User: What surface does this nanobody cover on its target, a bacterial CRM domain-containing protein?

Target: MTQLKGFQRKYLRELAHSLKPVVSIGQKGITDAVIRTIDEALDTHELIKLKLLAFKEKDQKKEIIERIEVENKCEVAGTIGHTAILFRQHQDPEKRKITLP

Starting nanobody: EVQLVESGGGVVQPGGSLRLSCAASGSIFSVYILAWYRQAPGKQRELVALILPGGRTSSADSVKGRFTISRVNAKDTVYLQMNSLRPEDTALYYCYMQRSRSGRYDDYWGQGTLVTVSS

Predicted structure:
């Protein structure tokens, strides 16, 4: 959706390597509470990890990620196993913590 | 200027069906993500269904198997077919379009069409 370049995605994945997931998305999928948690975490950190615990099929993971990208207006930098790495740059330049290469 | 006009809302009995339509003007419809959201009285607006430019769809668990989103790009129209309606589906339903360009999000909302499911 939003157009992070490949080297920017790689940079974000490397930066996220040591992060702990902020939320796990279980069998109930995307709830209002999950959306709010993701929104707050993106506002605070700009770069976060999610766990996609209950989704074995690749298409199910893709569907969940696509919904989050739409709902939270964020971008996926990548998926590694059962985690997804999300990025949303803060709109206020003074509050930005991450500079994209 | 992009404008979204919803239609098709109304009053229906439980178990009934409605088809919502949303027509867009003023932009290239085919490049947008399209969605329907709803807001029941006293609740937050929630995603009901979305459809990507390539045709891939997704819907909320609460409506899976009952609601189907579709798009006809030649008519600049997105639809929501609602079957097996329940009282908890009563809400104002909004058409929504989103496009991301260079880290910027363009989105547009319709004014909403009311669906009431009541005996």
């Amino acid at each position: 959706m939003t157009q992070l370049k490949g080297f920017q995605r790689k940079y974000l994945r490397e930066l996220a390597h040591s992060l702990k997931p902020v939320v796990s998305i279980g069998q109930k999928g995307i709830t209002d509470a999950v959306i709010r948690t993701i929104d707050e975490a993106l506002d605070t950190h700009e770069l976060i990890k999610l766990k996609l615990l209950a989704f074995k099929e690749k298409d199910q993971k893709k569907e969940i990620i696509e919904r989050i990208e739409v709902e939270n207006k964020c971008e996926v930098a990548g998926t590694i196993g059962h985690t997804a790495i999300l990025f949303r740059q803060h709109q206020d330049p003074e509050k930005r913590k991450i500079t994209l290469p | 200027e992009v404008q979204l006009v919803e239609s098709g809302g109304g009053v229906v009995q439980p178990g009934g069906s409605l088809r919502l339509s949303c027509a867009a003007s003023g932009s290239i419809f085919s490049v947008y993500i399209l969605a329907w959201y709803r807001q029941a009285p006293g609740k937050q607006r929630e995603l009901v269904a979305l459809i990507l430019p390539g045709g891939r769809t997704s819907s909320a668990d609460s409506v899976k198997g009952r609601f189907t989103i579709s798009r006809v790009n030649a008519k600049d129209t997105v639809y929501l077919q609602m079957n097996s309606l329940r009282p908890e589906d009563t809400a104002l339903y909004y058409c929504y379009m989103q496009r991301s360009r260079s880290g910027r999000y363009d989105d547009y909302w319709g004014q909403g069409t009311l669906v009431t499911v009541s005996s």

Advisor: Mainly a glutamate-rich helix, from target Lys62 to Glu71, and the following loop with Lys73 and Cys74. The binder's CDR2 and framework lie along the helix, while CDR3 meets the loop. All structures and effects on binding here are computed judgments of a modelled interface, not measurements.

User: Give me a call on binder tyrosine 105 to isoleucine: keep, cut, or indifferent?

Advisor: Cut; predicted binding worsens sharply. In CDR3, Tyr105 rests against target Lys73 and hydrogen bonds to the backbone of Cys74. Isoleucine has neither the ring nor the hydroxyl, which may be why the mutant cannot be placed reliably.

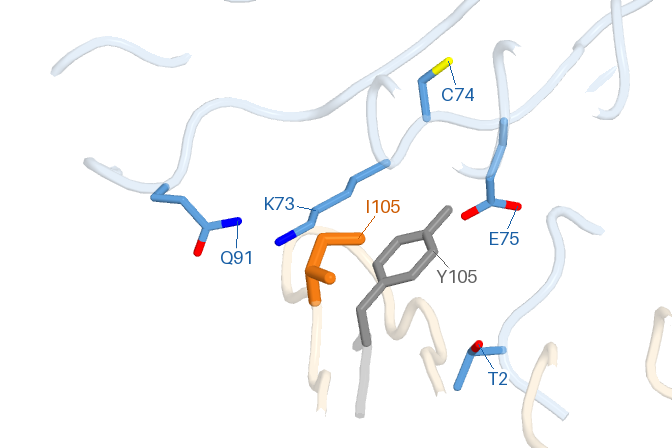
Tyrosine 105 to isoleucine, with the old side chain gray, the new one orange, and target residues, including Lys73 and Cys74, blue. Here and below, any dashes link polar atoms that lie close in one sampled model; the discussion ignores those that don't recur across predictions.

User: What's the likely effect of serine 102 to asparagine together with aspartate 107 to glutamate?

Advisor: Likely a gain in binding, making this mutant the current lead. In CDR3, position 102 has no stable contact before or after. Glu107 keeps the salt bridge to target Lys73 and now packs against it too. Its extra carbon plausibly improves the reach, but neither mutation is tested alone.

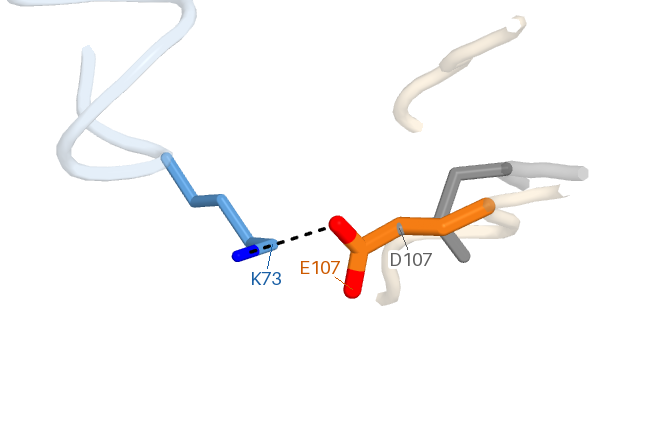
Aspartate 107 to glutamate, beside target Lys73.

User: Does binding survive arginine 56 to lysine intact?

Advisor: No, it is predicted to weaken greatly. Arg56 in CDR2 lies against target Lys62, despite their like charges, and forms a salt bridge with Glu66. Lysine keeps the charge yet leaves the pose uncertain, suggesting that arginine's reach and flat guanidinium group matter.

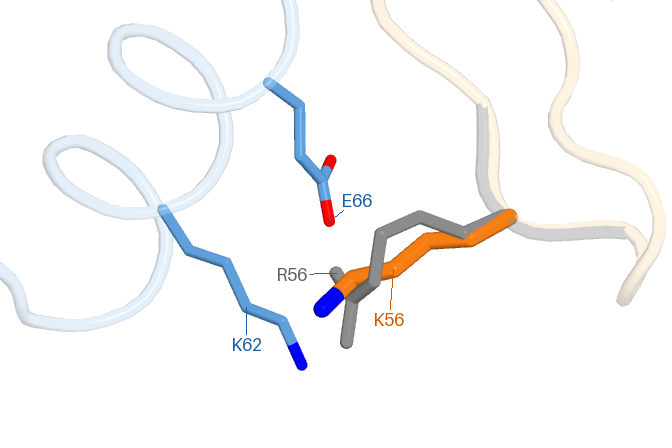
Arginine 56 to lysine, overlaid on the earlier pose near target Lys62 and Glu66.

User: I'm curious whether arginine 101 to leucine holds the target more firmly than the current lead does.

Advisor: No, about as firmly in the prediction, so arginine stays. This CDR3 residue only grazes target Gln3, and leucine finds no lasting contact, so there seems little to lose.

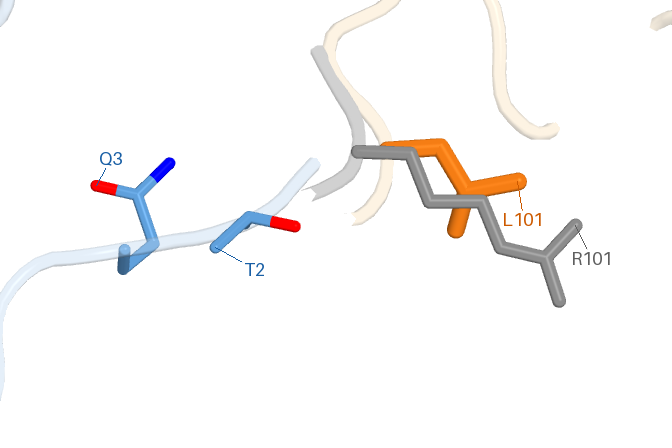
Arginine 101 to leucine, with target Thr2 and Gln3.

User: Keep, cut, or indifferent on arginine 56 to methionine?

Advisor: Cut; computed binding falls steeply, and no dependable pose emerges. Methionine is long enough that it might lie along target Lys62 and Glu66, but it cannot replace the salt bridge. A long, greasy side chain is apparently no substitute.

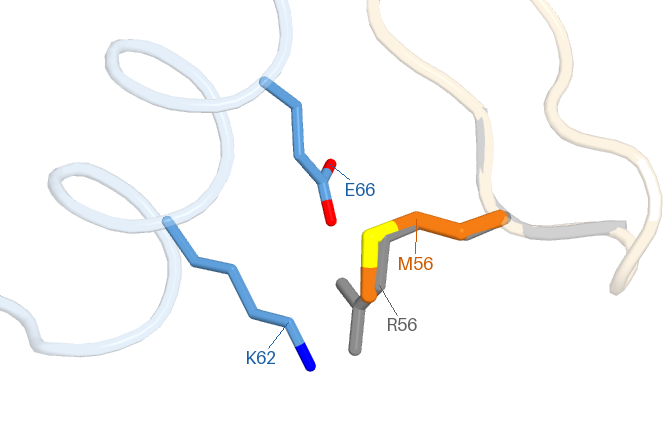
Arginine 56 to methionine, laid onto the earlier pose beside target Lys62 and Glu66.

User: What should I expect from glycine 103 to proline?

Advisor: Likely a large loss in binding. The backbone of Gly103 in CDR3 hydrogen bonds to target Gln91, whereas the mutant has no convincing placement. Proline lacks an amide hydrogen and restricts the backbone, either of which could upset this loop.

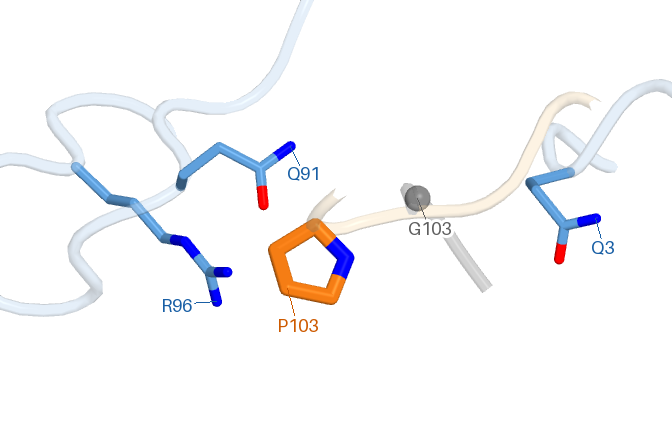
Proline replacing glycine 103 on the earlier pose, with target Gln3, Gln91 and Arg96.

User: Does binding withstand arginine 101 to asparagine plus tyrosine 105 to leucine?

Advisor: No, modelled binding weakens severely and the pose becomes unreliable. Arg101 only brushes target Gln3, but in the current lead Tyr105 hydrogen bonds to the backbones of target Lys73 and Cys74. The earlier isoleucine mutant makes losing tyrosine the likelier cause, although this pair cannot separate the two.

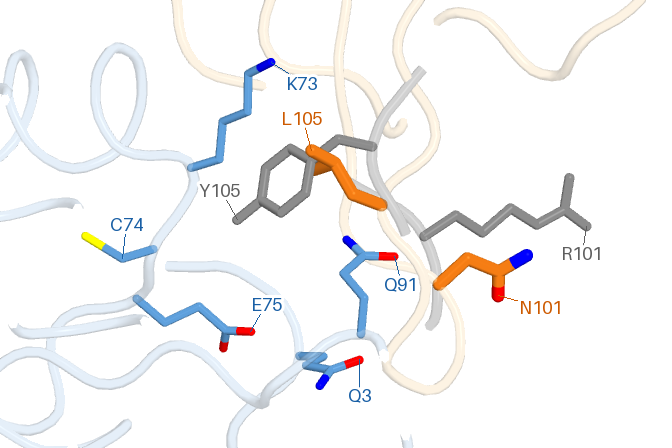
Tyrosine 105 to leucine and arginine 101 to asparagine, with target Gln3, Lys73 and Cys74.

User: Would isoleucine 33 to lysine leave the target more firmly bound?

Advisor: Yes, more firmly by prediction, and it joins the current lead. Ile33 in CDR1 packs against target Val70, while lysine only skims Glu69 and Val70. Binder Tyr37 also gains packing against target Glu71. A positive charge may suit this acidic helix, though Lys33 shows no salt bridge.

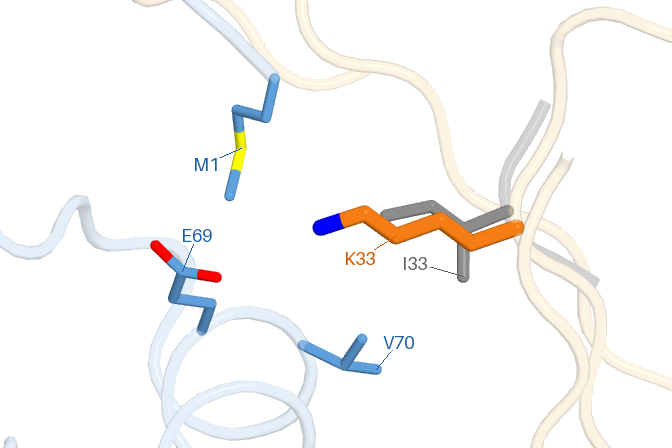
Isoleucine 33 to lysine, near target Met1, Glu69 and Val70.

User: What's your call on leucine 50 to methionine with glutamate 107 to threonine?

Advisor: Cut; predicted binding is far worse, with no trustworthy pose. Leu50 in CDR2 sits against target Glu66, Arg67 and Val70, and Glu107 pairs with target Lys73. Methionine changes the packing shape and threonine removes the charge, so either or both could be responsible.

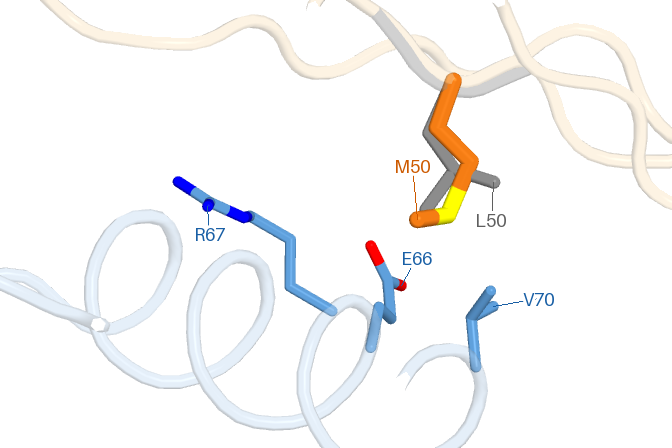
Leucine 50 to methionine, superimposed on the earlier pose by target Glu66, Arg67 and Val70.

User: What's the likely effect of arginine 101 to lysine?

Advisor: Likely no real change, so the current lead stands. Neither side chain holds a steady contact. Binder Glu107 loses its packing against target Lys73, at no evident cost.

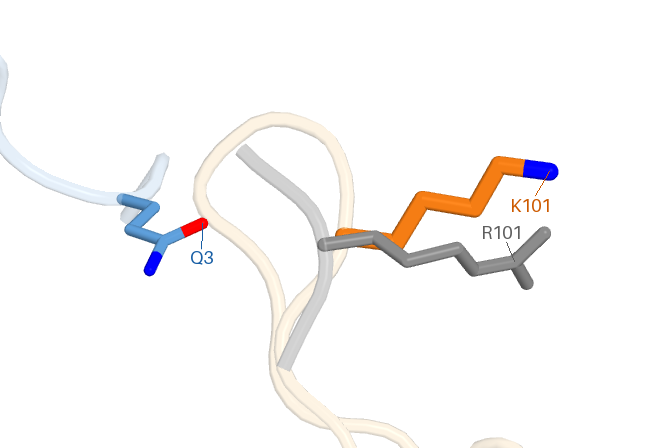
Arginine 101 to lysine, with target Gln3.

User: Does binding survive serine 58 to alanine intact?

Advisor: Yes, and it is predicted to improve, so Ala58 is carried forward. This CDR2 position keeps touching target Glu63 and adds Arg67, whose carbon stem may prefer a methyl group to a hydroxyl. Binder Asp61 gains a salt bridge to that arginine too. These gains seem to outweigh binder Lys64 nearing the same positive charge and binder Gln98 losing its packing against target Val70.

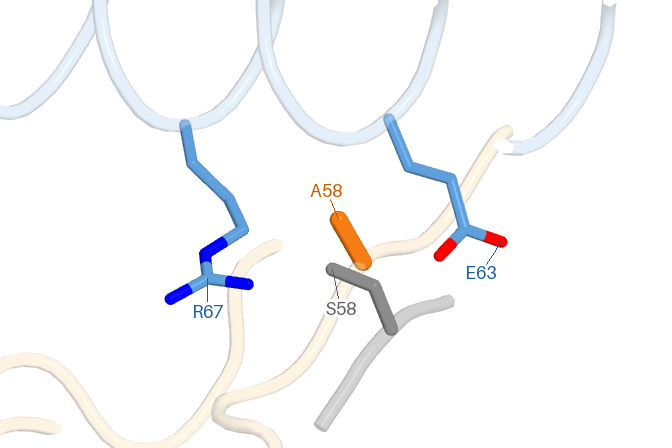
Serine 58 to alanine, beside target Glu63 and Arg67.

User: I wonder whether threonine 57 to aspartate gives a firmer hold than the current lead.

Advisor: No, the computed hold is much weaker. Thr57 in CDR2 lightly touches target Glu63 and Glu66, and aspartate makes no stable contact. So little lost contact hardly explains the drop, but repulsion from the acidic helix might.

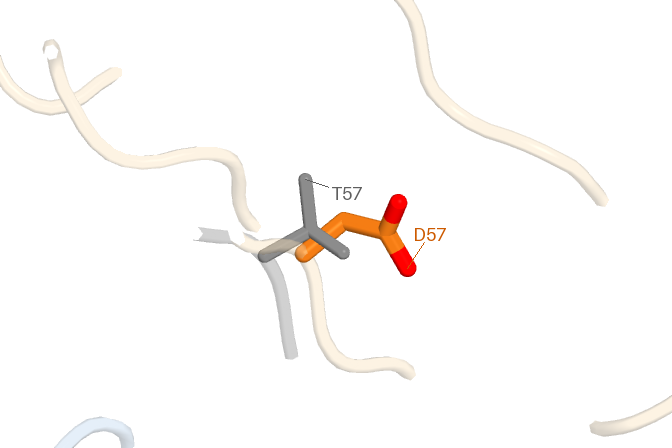
Threonine 57 to aspartate, with no target residue close enough to draw.

User: Keep, cut, or indifferent on arginine 101 to glycine?

Advisor: Cut; expected binding worsens. Both residues merely graze the target's N-terminus. Binder Glu107 loses packing against target Lys73, but that also happens harmlessly with Lys101. A likelier explanation is that glycine makes CDR3 too flexible.

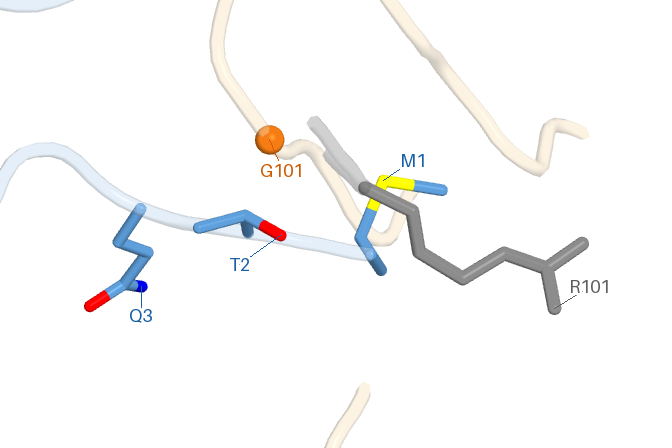
Arginine 101 to glycine, near target Met1, Thr2 and Gln3.

User: What is threonine 57 to arginine likely to do?

Advisor: Likely nothing much to binding, so threonine stays. Arginine keeps a faint touch on target Glu63 and loses the one on Glu66. Positive charge seems better tolerated here than negative, but it earns no salt bridge.

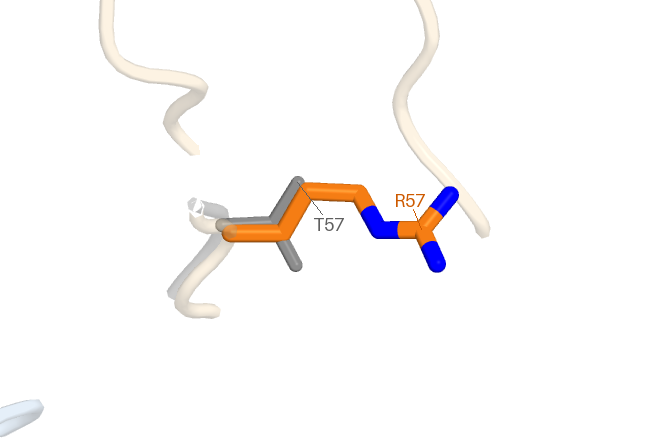
Threonine 57 to arginine, with no target residue near enough to appear.

User: Does binding come through arginine 56 to glycine intact?

Advisor: No, it weakens in the prediction. Glycine gives up the contacts with target Lys62 and Glu66, and binder Asp61 loses its salt bridge to target Arg67. The drop is milder than with lysine or methionine, though those mutants come from an earlier lead.

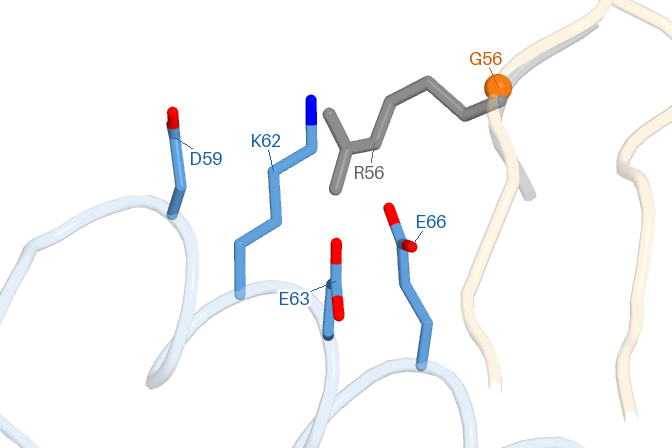
Arginine 56 to glycine, with target Asp59, Lys62, Glu63 and Glu66.

User: Is the target held more firmly with arginine 101 to tyrosine and asparagine 102 to leucine?

Advisor: No, about as firmly as modelled, and neither is adopted. The old residues hardly reach the target's N-terminus. Tyr101 now packs against target Met1, and Leu102 brushes target residues including Leu4 and Phe87. However, binder Tyr105 loses its hydrogen bonds to the target backbone, so gains and losses may cancel.

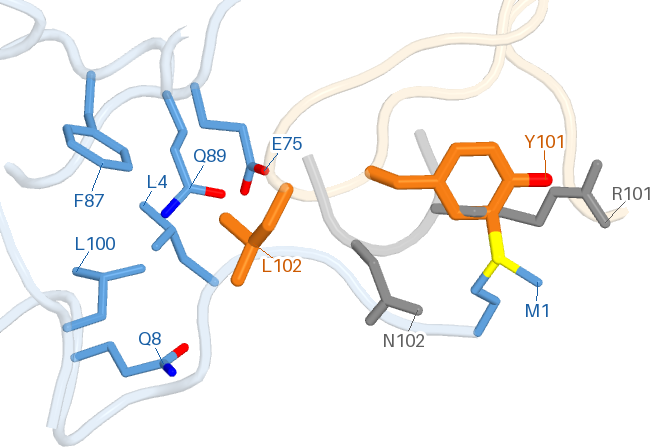
Arginine 101 to tyrosine and asparagine 102 to leucine, with target Met1, Leu4 and Phe87 among those drawn.

User: Give me a call on serine 100 to aspartate.

Advisor: Cut; predicted binding drops heavily, and the pose is left in doubt. Ser100 in CDR3 sits at the edge of target Thr2 and Glu75. Aspartate would bring a larger, negative group near that glutamate, a plausible source of repulsion.

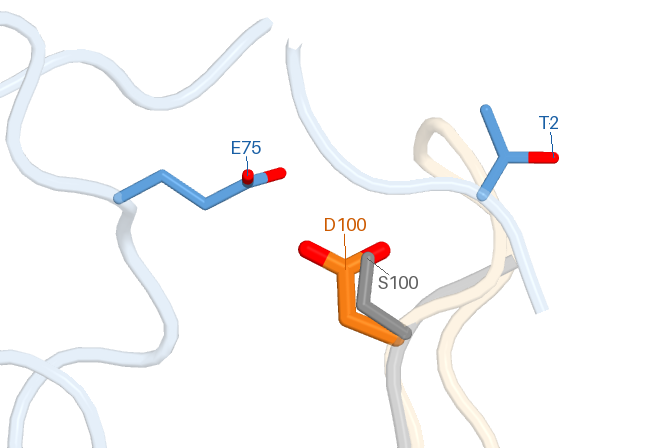
Serine 100 to aspartate, placed on the earlier pose near target Thr2 and Glu75.

User: What's the likely effect of leucine 52 to phenylalanine?

Advisor: Likely a large loss in binding. Either CDR2 side chain packs against target Glu66, and binder Gln98 even regains packing against target Val70. But binder Tyr37 loses its hold on target Glu71, and binder Asp61 its bridge to target Arg67. The bulkier ring may tilt the framework away from the helix.

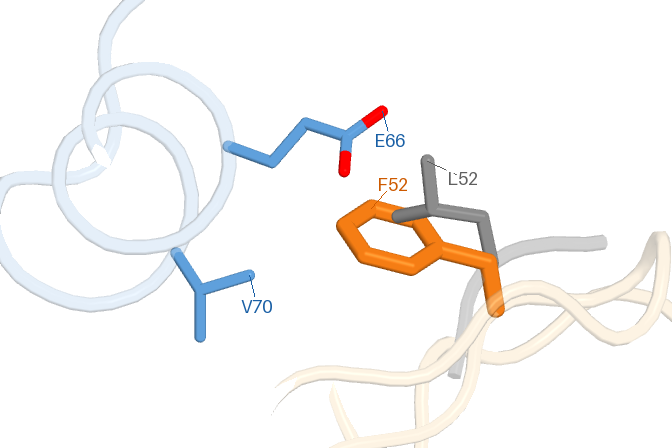
Leucine 52 to phenylalanine, beside target Glu66 and Val70.

User: Which design comes out best overall?

Advisor: The one combining isoleucine 33 to lysine, serine 58 to alanine, serine 102 to asparagine and aspartate 107 to glutamate. It is predicted to bind far better than the start, with a confidently modelled interface.

Final nanobody: EVQLVESGGGVVQPGGSLRLSCAASGSIFSVYKLAWYRQAPGKQRELVALILPGGRTASADSVKGRFTISRVNAKDTVYLQMNSLRPEDTALYYCYMQRSRNGRYDEYWGQGTLVTVSS

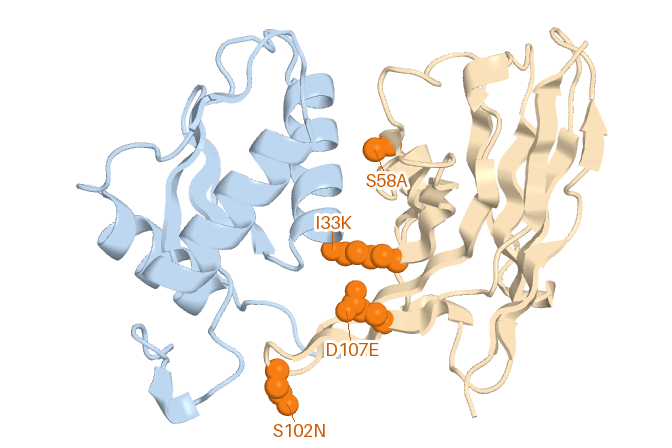
The whole final complex, with the target pale blue, the binder pale orange, and side chains changed from the start as orange spheres.

User: So what does this target want from a binder?

Advisor: Along the helix, the predictions favor compact nonpolar side chains flanked by charged partners. Binder Leu47, Leu50, Leu52 and Ala58 supply the packing, while binder Arg56, Asp61 and Lys64 pair with target Glu66, Arg67 and Glu63, respectively. Binder Tyr37 and Gln98 hydrogen bond to target Glu71 and the Val70 backbone, and lysine is preferred to isoleucine at binder position 33.

In CDR3, they favor Tyr105 for bonding to the backbone of target Lys73 and Cys74, an acidic residue at 107 for that lysine's charge, and Gly103 beside target Gln91. Binder position 101 accepts several side chains, though glycine fares worse.

They disfavor replacing binder Arg56 or Tyr105, a bulky ring at 52, proline at 103, and aspartate at 57 or 100, positions that scarcely touch the target but lie near its glutamates.